Side-chain edits in a minibinder against a Trichinellida RNase H domain-containing protein

The target is an RNase H domain-containing protein from Trichinellida, possibly a single domain of it: MLRQIDARVKQHDPVRGRWDVTGETGKVWVDASGIAIGVAVKIGGSIVEDATWLRSDDARHINMAELDAVIRGLNLALAWGLEDLEILTDSATVHRWVSDGVSGKARLSTEAAGEMLIRRRISTVQSLVEEYSLQVVVSLVKSAENKADILTRVPQEWL

The starting binder has 63 residues: QKPTFDYDNFPYTEMSLMENLDAFDRWARKHEDKLSVEEVEALYAEFERRRAEAIEKAERELQ

The two are predicted to dock like this:
């Protein structure tokens, strides 16, 4: 747990059933830009972790980077021990793909499921959900309300 | 005034699926202050249908 989860989890365990909310339900905002992937994890009333990854390979398509952000967000949530998750995205495409994937509609999905790179990413999401028995709901939010948006906006002078 | 996507002039067959979706997502984000989440979902569904029609038409014309 290199992300200091122990301290935050202990802080979120106590009082008035907070363990049940903190240990069972999390909100995970995900986003991507041409240069970065951002994730923010909220348990209870607090953002317990946020993270940014610079893309080392060129982003071929933003929607693939946003799927990568979902996968990274799921992995962070798992590291916190969360099993009930709301994934929040501002991409209509990612919302549709991930919702279809976690609902088991991969066979009846859109043309996108025929693309190997998309299929691999959706399969990864499905494997995580199945292996860890996650309860995942995906919500579409406006970009102004996406807490991960700022995490993808690295000023050029920093690079 | 509610923004509408220009389905009739979009170049569905001149770009890949991913480029099509990226373009729609950019449009939706640009206009998100004037659209509800439900409206964006409906516009997306119509975009998918229109793309499918354009692809099918292009395939018929190639015969």
């Amino acid at each position: 747990m290199l992300r200091q989860i122990d301290a935050r989890v202990k802080q979120h365990d106590p009082v008035r059933g907070r363990w049940d909310v903190t240990g069972e339900t999390g909100k995970v905002w995900v986003d991507a830009s041409g240069i970065a992937i951002g994730v923010a994890v909220k348990i209870g009333g607090s953002i317990v972790e946020d993270a940014t990854w610079l893309r080392s390979d060129d982003a071929r398509h933003i929607n693939m980077a946003e799927l990568d952000a979902v996968i990274r967000g799921l992995n962070l949530a798992l590291a916190w021990g969360l099993e009930d998750l709301e994934i929040l995205t501002d991409s209509a495409t990612v919302h549709r793909w991930v919702s279809d994937g976690v609902s088991g509609k991969a066979r009846l999905s859109t043309e996108a499921a025929g693309e190997m790179l998309i299929r691999r990413r959706i399969s990864t999401v499905q494997s995580l959900v199945e292996e860890y028995s996650l309860q995942v709901v995906v919500s579409l939010v406006k970009s102004a309300e996406n807490k991960a948006d700022i995490l993808t906006r690295v000023p050029q002078e920093w690079l | 005034q509610k923004p509408t996507f220009d389905y009739d002039n979009f170049p569905y067959t001149e770009m890949s699926l991913m480029e099509n979706l990226d373009a729609f997502d950019r449009w939706a984000r640009k206009h998100e202050d004037k659209l509800s989440v439900e409206e964006v979902e409906a516009l997306y569904a119509e975009f998918e249908r229109r793309r499918a029609e354009a692809i099918e038409k292009a395939e018929r014309e190639l015969q």

The site is mostly helical, with loops alongside. The binder's first helix lays L17, M18 and L21 against a target surface that includes M64, T93, W97, E111 and I118, while its D22, D25 and R29 make polar contacts around target N63, E66, D90 and S91. Binder E32, in the following loop, meets target K142 to A144. The second helix runs past target L140, A92 and R96 to E111.

All structures here are predicted, and the outcomes are computed from their interfaces rather than measured. Each design is made from, and compared with, the best so far, called the working design.

The first edit is L17G, at a first-helix leucine that rests against target E111. It is computed to be unfavorable, and the binder can no longer be placed reliably. Glycine removes the contacting side chain and tends to loosen helices, so either effect could be responsible.

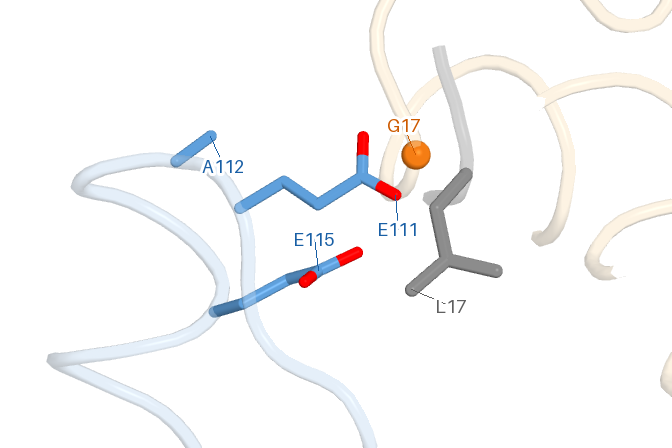
L17G beside target E111, A112 and E115, with the old side chain in gray, the new residue in orange and target residues in blue. These views use one predicted model apiece and draw its polar contacts as dashes; the discussion ignores those that don't recur across predictions.

M18N replaces a methionine nestled among target H61, N63, M64, W97 and I118. The modelled interface deteriorates, leaving no dependable pose. A short, polar amide is probably a poor match for the methionine, tryptophan and isoleucine of this patch.

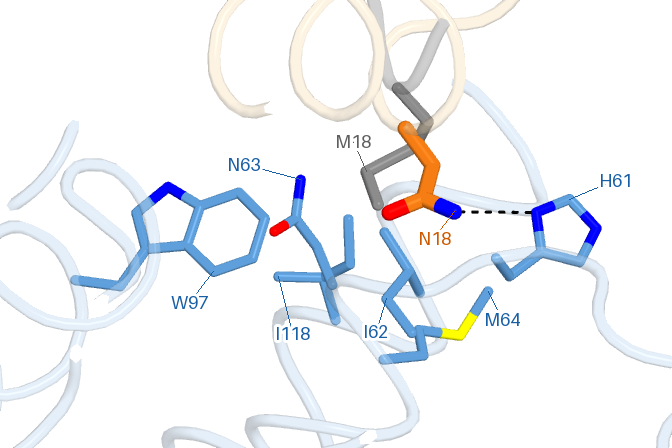
M18N among target H61, I62, N63, M64, W97 and I118.

On the second helix, E48W changes a glutamate that forms a salt bridge with target R96. This design is computed to be unfavorable, and its placement is uncertain. Tryptophan can stack against arginine, but here it apparently cannot stand in for the negative charge.

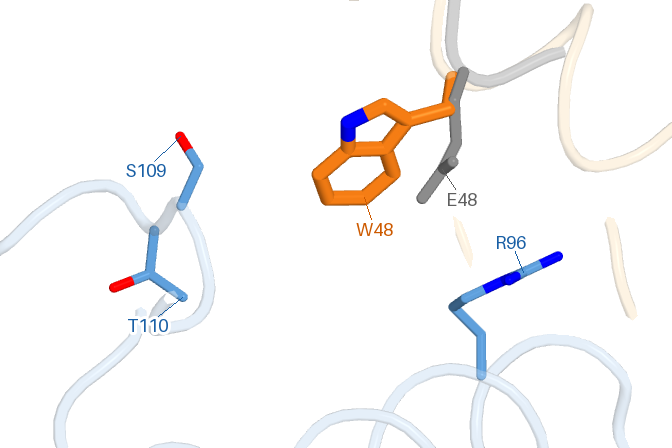
E48W near target R96, S109 and T110.

M18G returns to the methionine that contacts target M64, W97, I118 and their neighbors. The modelled interface deteriorates, and no trustworthy pose emerges. Taken with the asparagine design, this suggests that the patch needs a nonpolar side chain to cover it, although glycine may also weaken the helix.

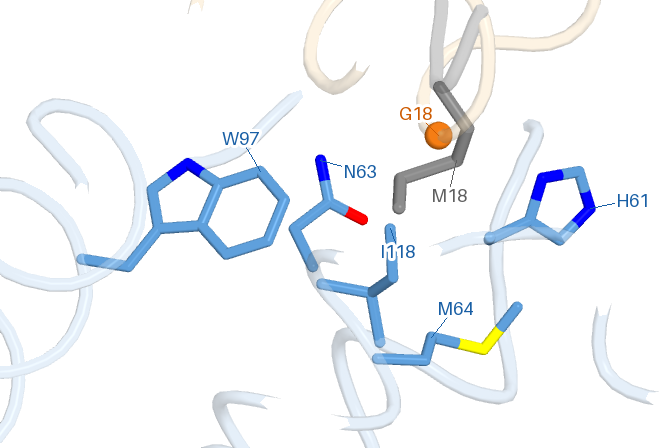
M18G with target H61, N63, M64, W97 and I118.

V37W enlarges a valine that leans on target L140 near the start of the second helix. The edit is computed to be unfavorable. With the binder's position in doubt, no new contacts can be assigned, but an indole ring may simply be too large for the space.

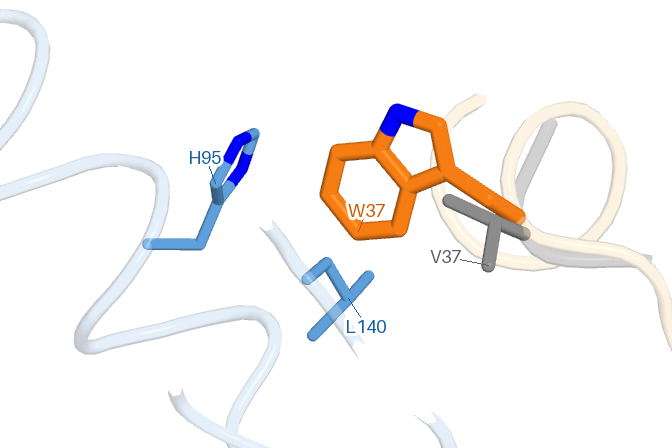
V37W near target H95 and L140, with the variant laid onto the earlier design's pose.

Y44F removes the hydroxyl from a tyrosine lying against target A92, T93 and R96. The modelled interface improves, and this becomes the working design. Phenylalanine keeps the same partners, and binder V37 gains a contact with target V141. The ring seems to be the useful part, while the hydroxyl may have been costly to shield from water.

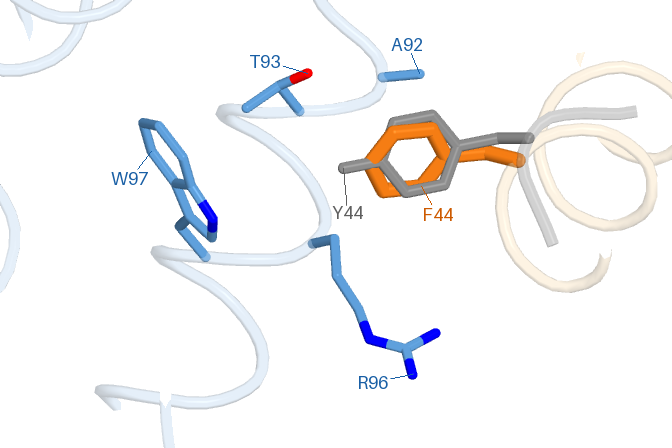
Y44F against target A92, T93, R96 and W97.

E48N puts a shorter, neutral side chain in place of the glutamate paired with target R96. The result is computed to be unfavorable. The binder adopts a different pose, in which N48 only grazes target S123, T124, S127 and E131. The salt bridge may therefore help to set where the binder sits.

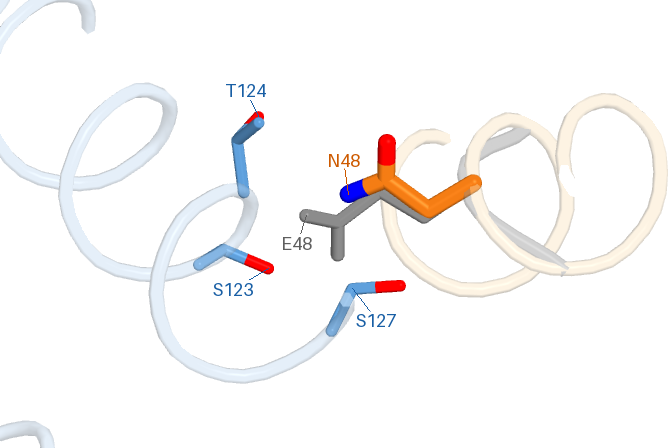
E48N near target S123, T124 and S127, with the old binder laid onto the new pose.

E41D shortens a second-helix glutamate that lies along target H95 and L140. Here the modelled interface deteriorates. The pose shifts and D41 forms a salt bridge with target R107, while binder M18 and L21 leave target W97 and binder E32 loses its hydrogen bond to the backbone of target A144. The new charge pair seems not to repay those losses.

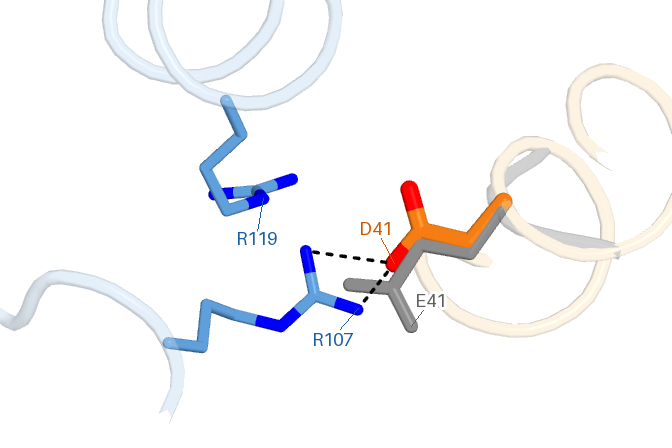
E41D near target R107 and R119, with the old binder laid onto the new pose.

M18V puts a small, branched side chain where methionine touches target H61, M64, W97 and I118. The modelled interface is about as good as before, and the working design keeps methionine. Valine reaches all those partners except W97, and binder D25 settles against target S91 while coming close to the like-charged target E66. Given the asparagine and glycine results, nonpolar character appears to matter more here than length.

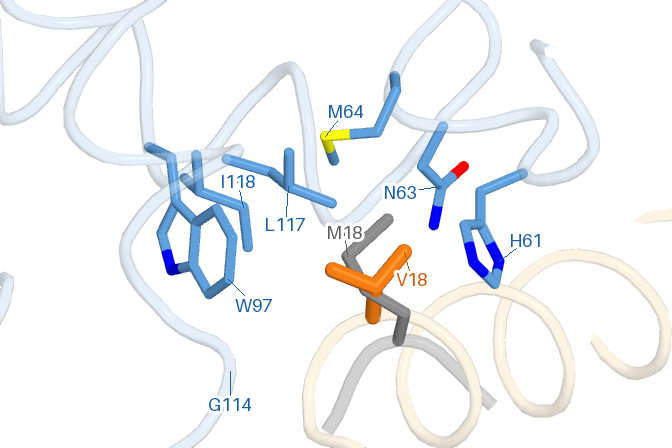
M18V among target H61, N63, M64, W97, G114, L117 and I118.

E48Y exchanges the acidic partner of target R96 for a tyrosine. It is computed to be strongly unfavorable, with no reliable placement of the binder. Tryptophan, asparagine and tyrosine differ widely in shape but all lack the charge, which makes the missing salt bridge the likeliest common cause.

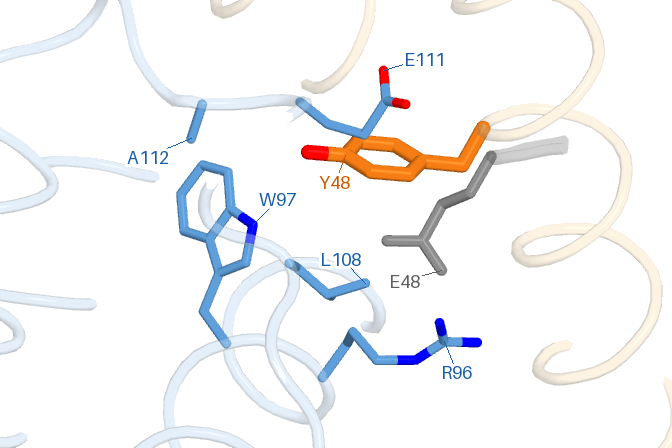
E48Y with target R96, W97, L108, E111 and A112.

L21F alters a first-helix leucine seated on target T93 and W97. The edit is computed to be favorable and joins Y44F in the working design. F21 has the same partners, and its broad ring may fit better against the tryptophan. Other contacts adjust too: binder L17 now touches target W97 and binder D25 rests on target S91, while binder M18 loses target W97 and binder V37 loses target V141.

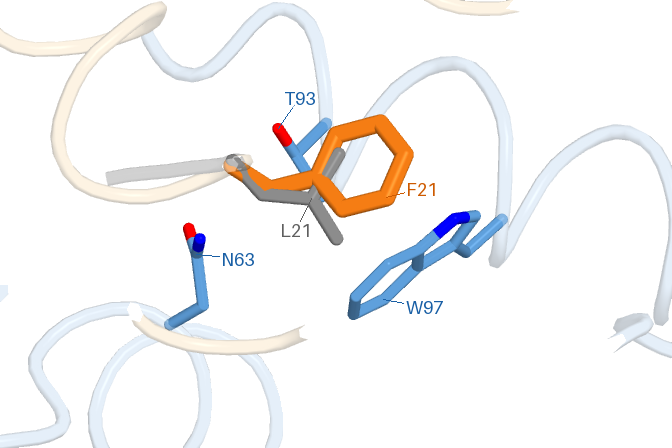
L21F beside target N63, T93 and W97.

F24M changes a first-helix phenylalanine that only brushes target A92. The modelled interface deteriorates sharply. Methionine makes no consistent target contact, and binder D25 loses its packing on target S91 and its hydrogen bonds to S91 and the A92 backbone. Binder L17 gains target E115 and I118, and binder R29 a hydrogen bond to target S143, without making up the difference. The ring probably supports the binder's own fold, holding D25 in position.

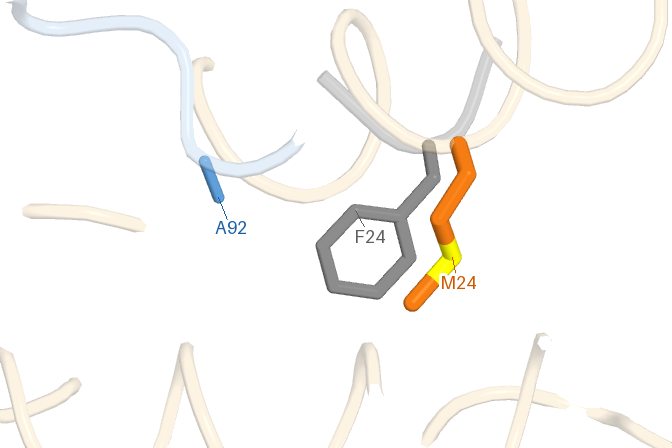
F24M next to target A92.

R29K swaps one basic residue for another, where arginine forms salt bridges with target E66 and D90 and touches S91. The modelled interface improves, so the edit is carried forward. Lysine preserves the salt bridges and lies against D90 instead of S91. Its slimmer tip may suit this acidic spot, though such similar contacts do not fully explain the gain.

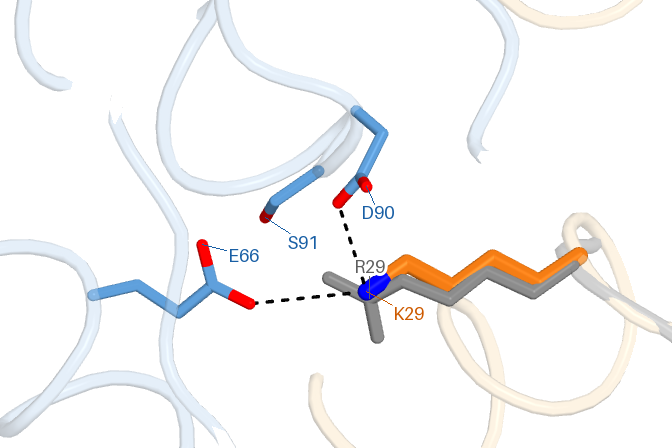
R29K with target E66, D90 and S91.

V37E introduces a charge at the valine, which in this working design contacts target L140 and V141. This is computed to be highly unfavorable. Glutamate still reaches L140 but not V141, and the backbone of binder L35 loses a hydrogen bond to target K142. Together with V37W, the result points to a need for a compact, nonpolar residue.

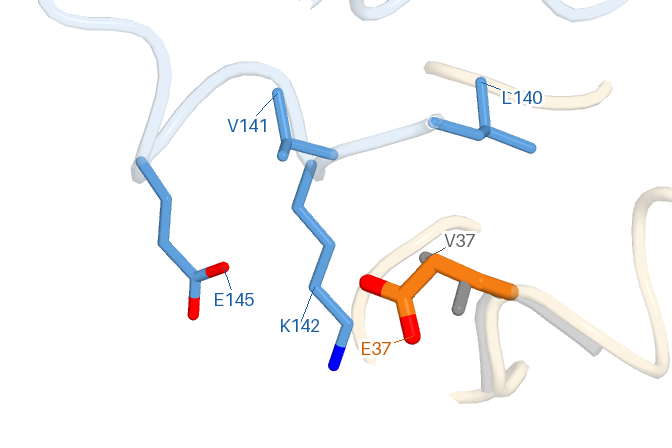
V37E near target L140, V141, K142 and E145.

A45Q lengthens a second-helix alanine in glancing contact with target R96. The computed effect is roughly neutral, and the edit is not kept. Glutamine finds no lasting partner on the target, presumably because it points toward solvent.

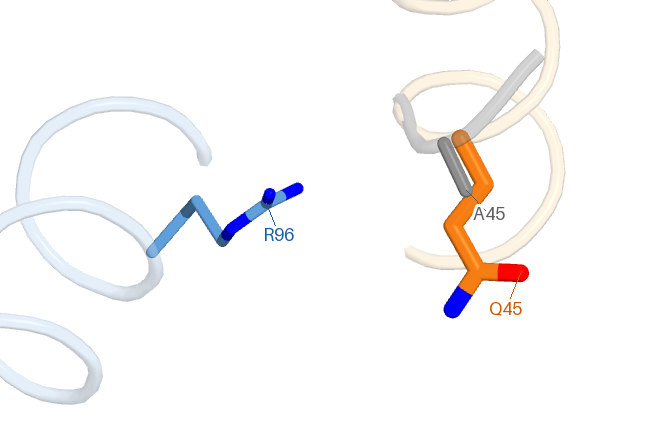
A45Q beside target R96.

E32P edits the binder's loop, where glutamate lies against target K142 and S143. It hydrogen bonds to S143 and to the backbone of target S143 and A144, and its own backbone bonds to K142. The modelled interface deteriorates greatly. Proline holds no steady contact, the pose shifts, and binder L35 loses its backbone hydrogen bond to target K142. With no carboxylate or backbone NH, and a ring that restricts the chain, proline probably both removes bonds and reshapes the loop.

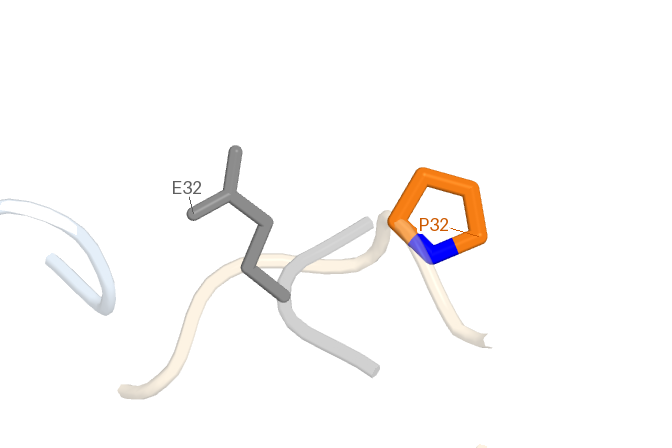
E32P with the old binder laid onto the new pose and no target residue close enough to draw.

D22H replaces a first-helix aspartate that touches target I62 and hydrogen bonds to the side chain and backbone of target N63. The modelled interface holds about level, and aspartate stays in the working design. Histidine retains I62 but gives up the hydrogen bonds, and binder D25 moves near target E66, another acid. The bonds from position 22 thus appear dispensable.

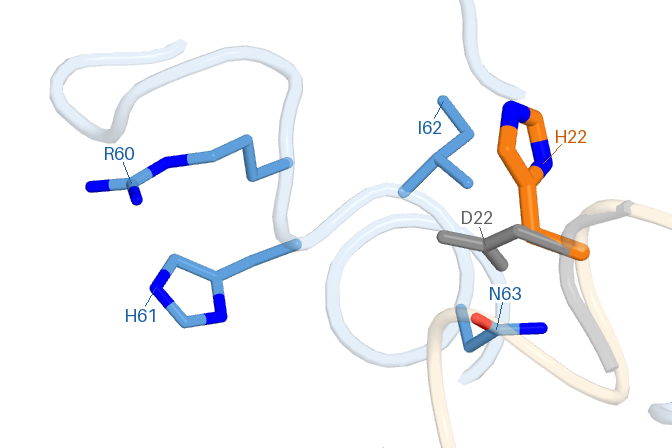
D22H along target R60, H61, I62 and N63.

D22Y places a larger ring at that same aspartate, next to target I62 and N63. The design is computed to be very unfavorable. Tyrosine also keeps only I62, and binder L17 comes away from target E111. Since histidine sheds the same hydrogen bonds at little cost, the extra bulk is the more plausible cause.

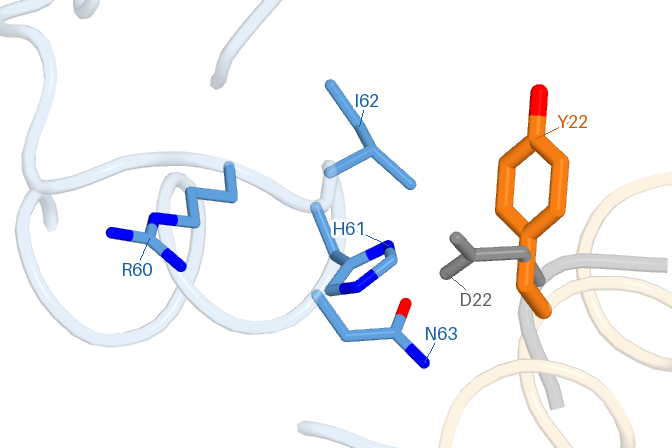
D22Y along target R60, H61, I62 and N63.

E41L removes the charge from a glutamate that, in the current working design, rests on target H95. The edit is computed to be favorable and is adopted. Leucine touches both H95 and L140 on the target, and binder E19 picks up a contact with target H61. A nonpolar side chain likely covers this surface better than either glutamate or aspartate.

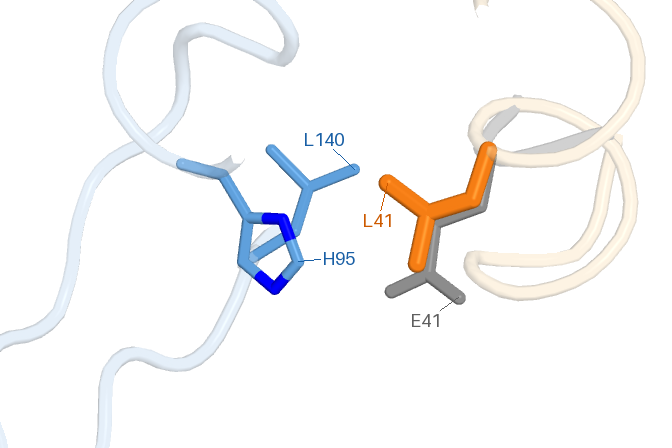
E41L against target H95 and L140.

The best design overall is L21F+R29K+E41L+Y44F, whose interface is confidently predicted and is computed to be far more favorable than that of the start: QKPTFDYDNFPYTEMSLMENFDAFDRWAKKHEDKLSVEEVLALFAEFERRRAEAIEKAERELQ

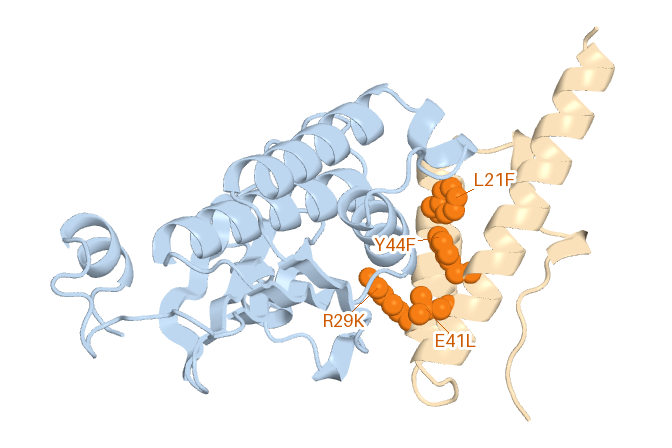
The whole final complex, with the target in pale blue, the binder in pale orange and the side chains that differ from the start as orange spheres.

Against this target, the predictions favor nonpolar packing framed by well-placed polar groups. Around target A92, T93 and W97, they prefer phenylalanine at binder positions 21 and 44, with leucine at 17 and a nonpolar residue, methionine or valine, at 18. Around target H95 and L140, they favor a compact valine at binder position 37 and leucine at 41. Binder F24 is worth keeping despite its scant contact, probably for structural reasons.

The favored polar residues on the binder are lysine at 29 for target E66 and D90, glutamate at 48 for target R96, and glutamate at 32 for target K142 to A144. Binder D25, V40 and R51 also sit in the modelled interface, but no edit tests them. Glutamine at 45 and histidine at 22 are tolerated without gain. The predictions disfavor glycine at 17 or 18, asparagine at 18, tyrosine at 22, methionine at 24, proline at 32, a bulky or acidic residue at 37, aspartate at 41, and loss of the negative charge at 48.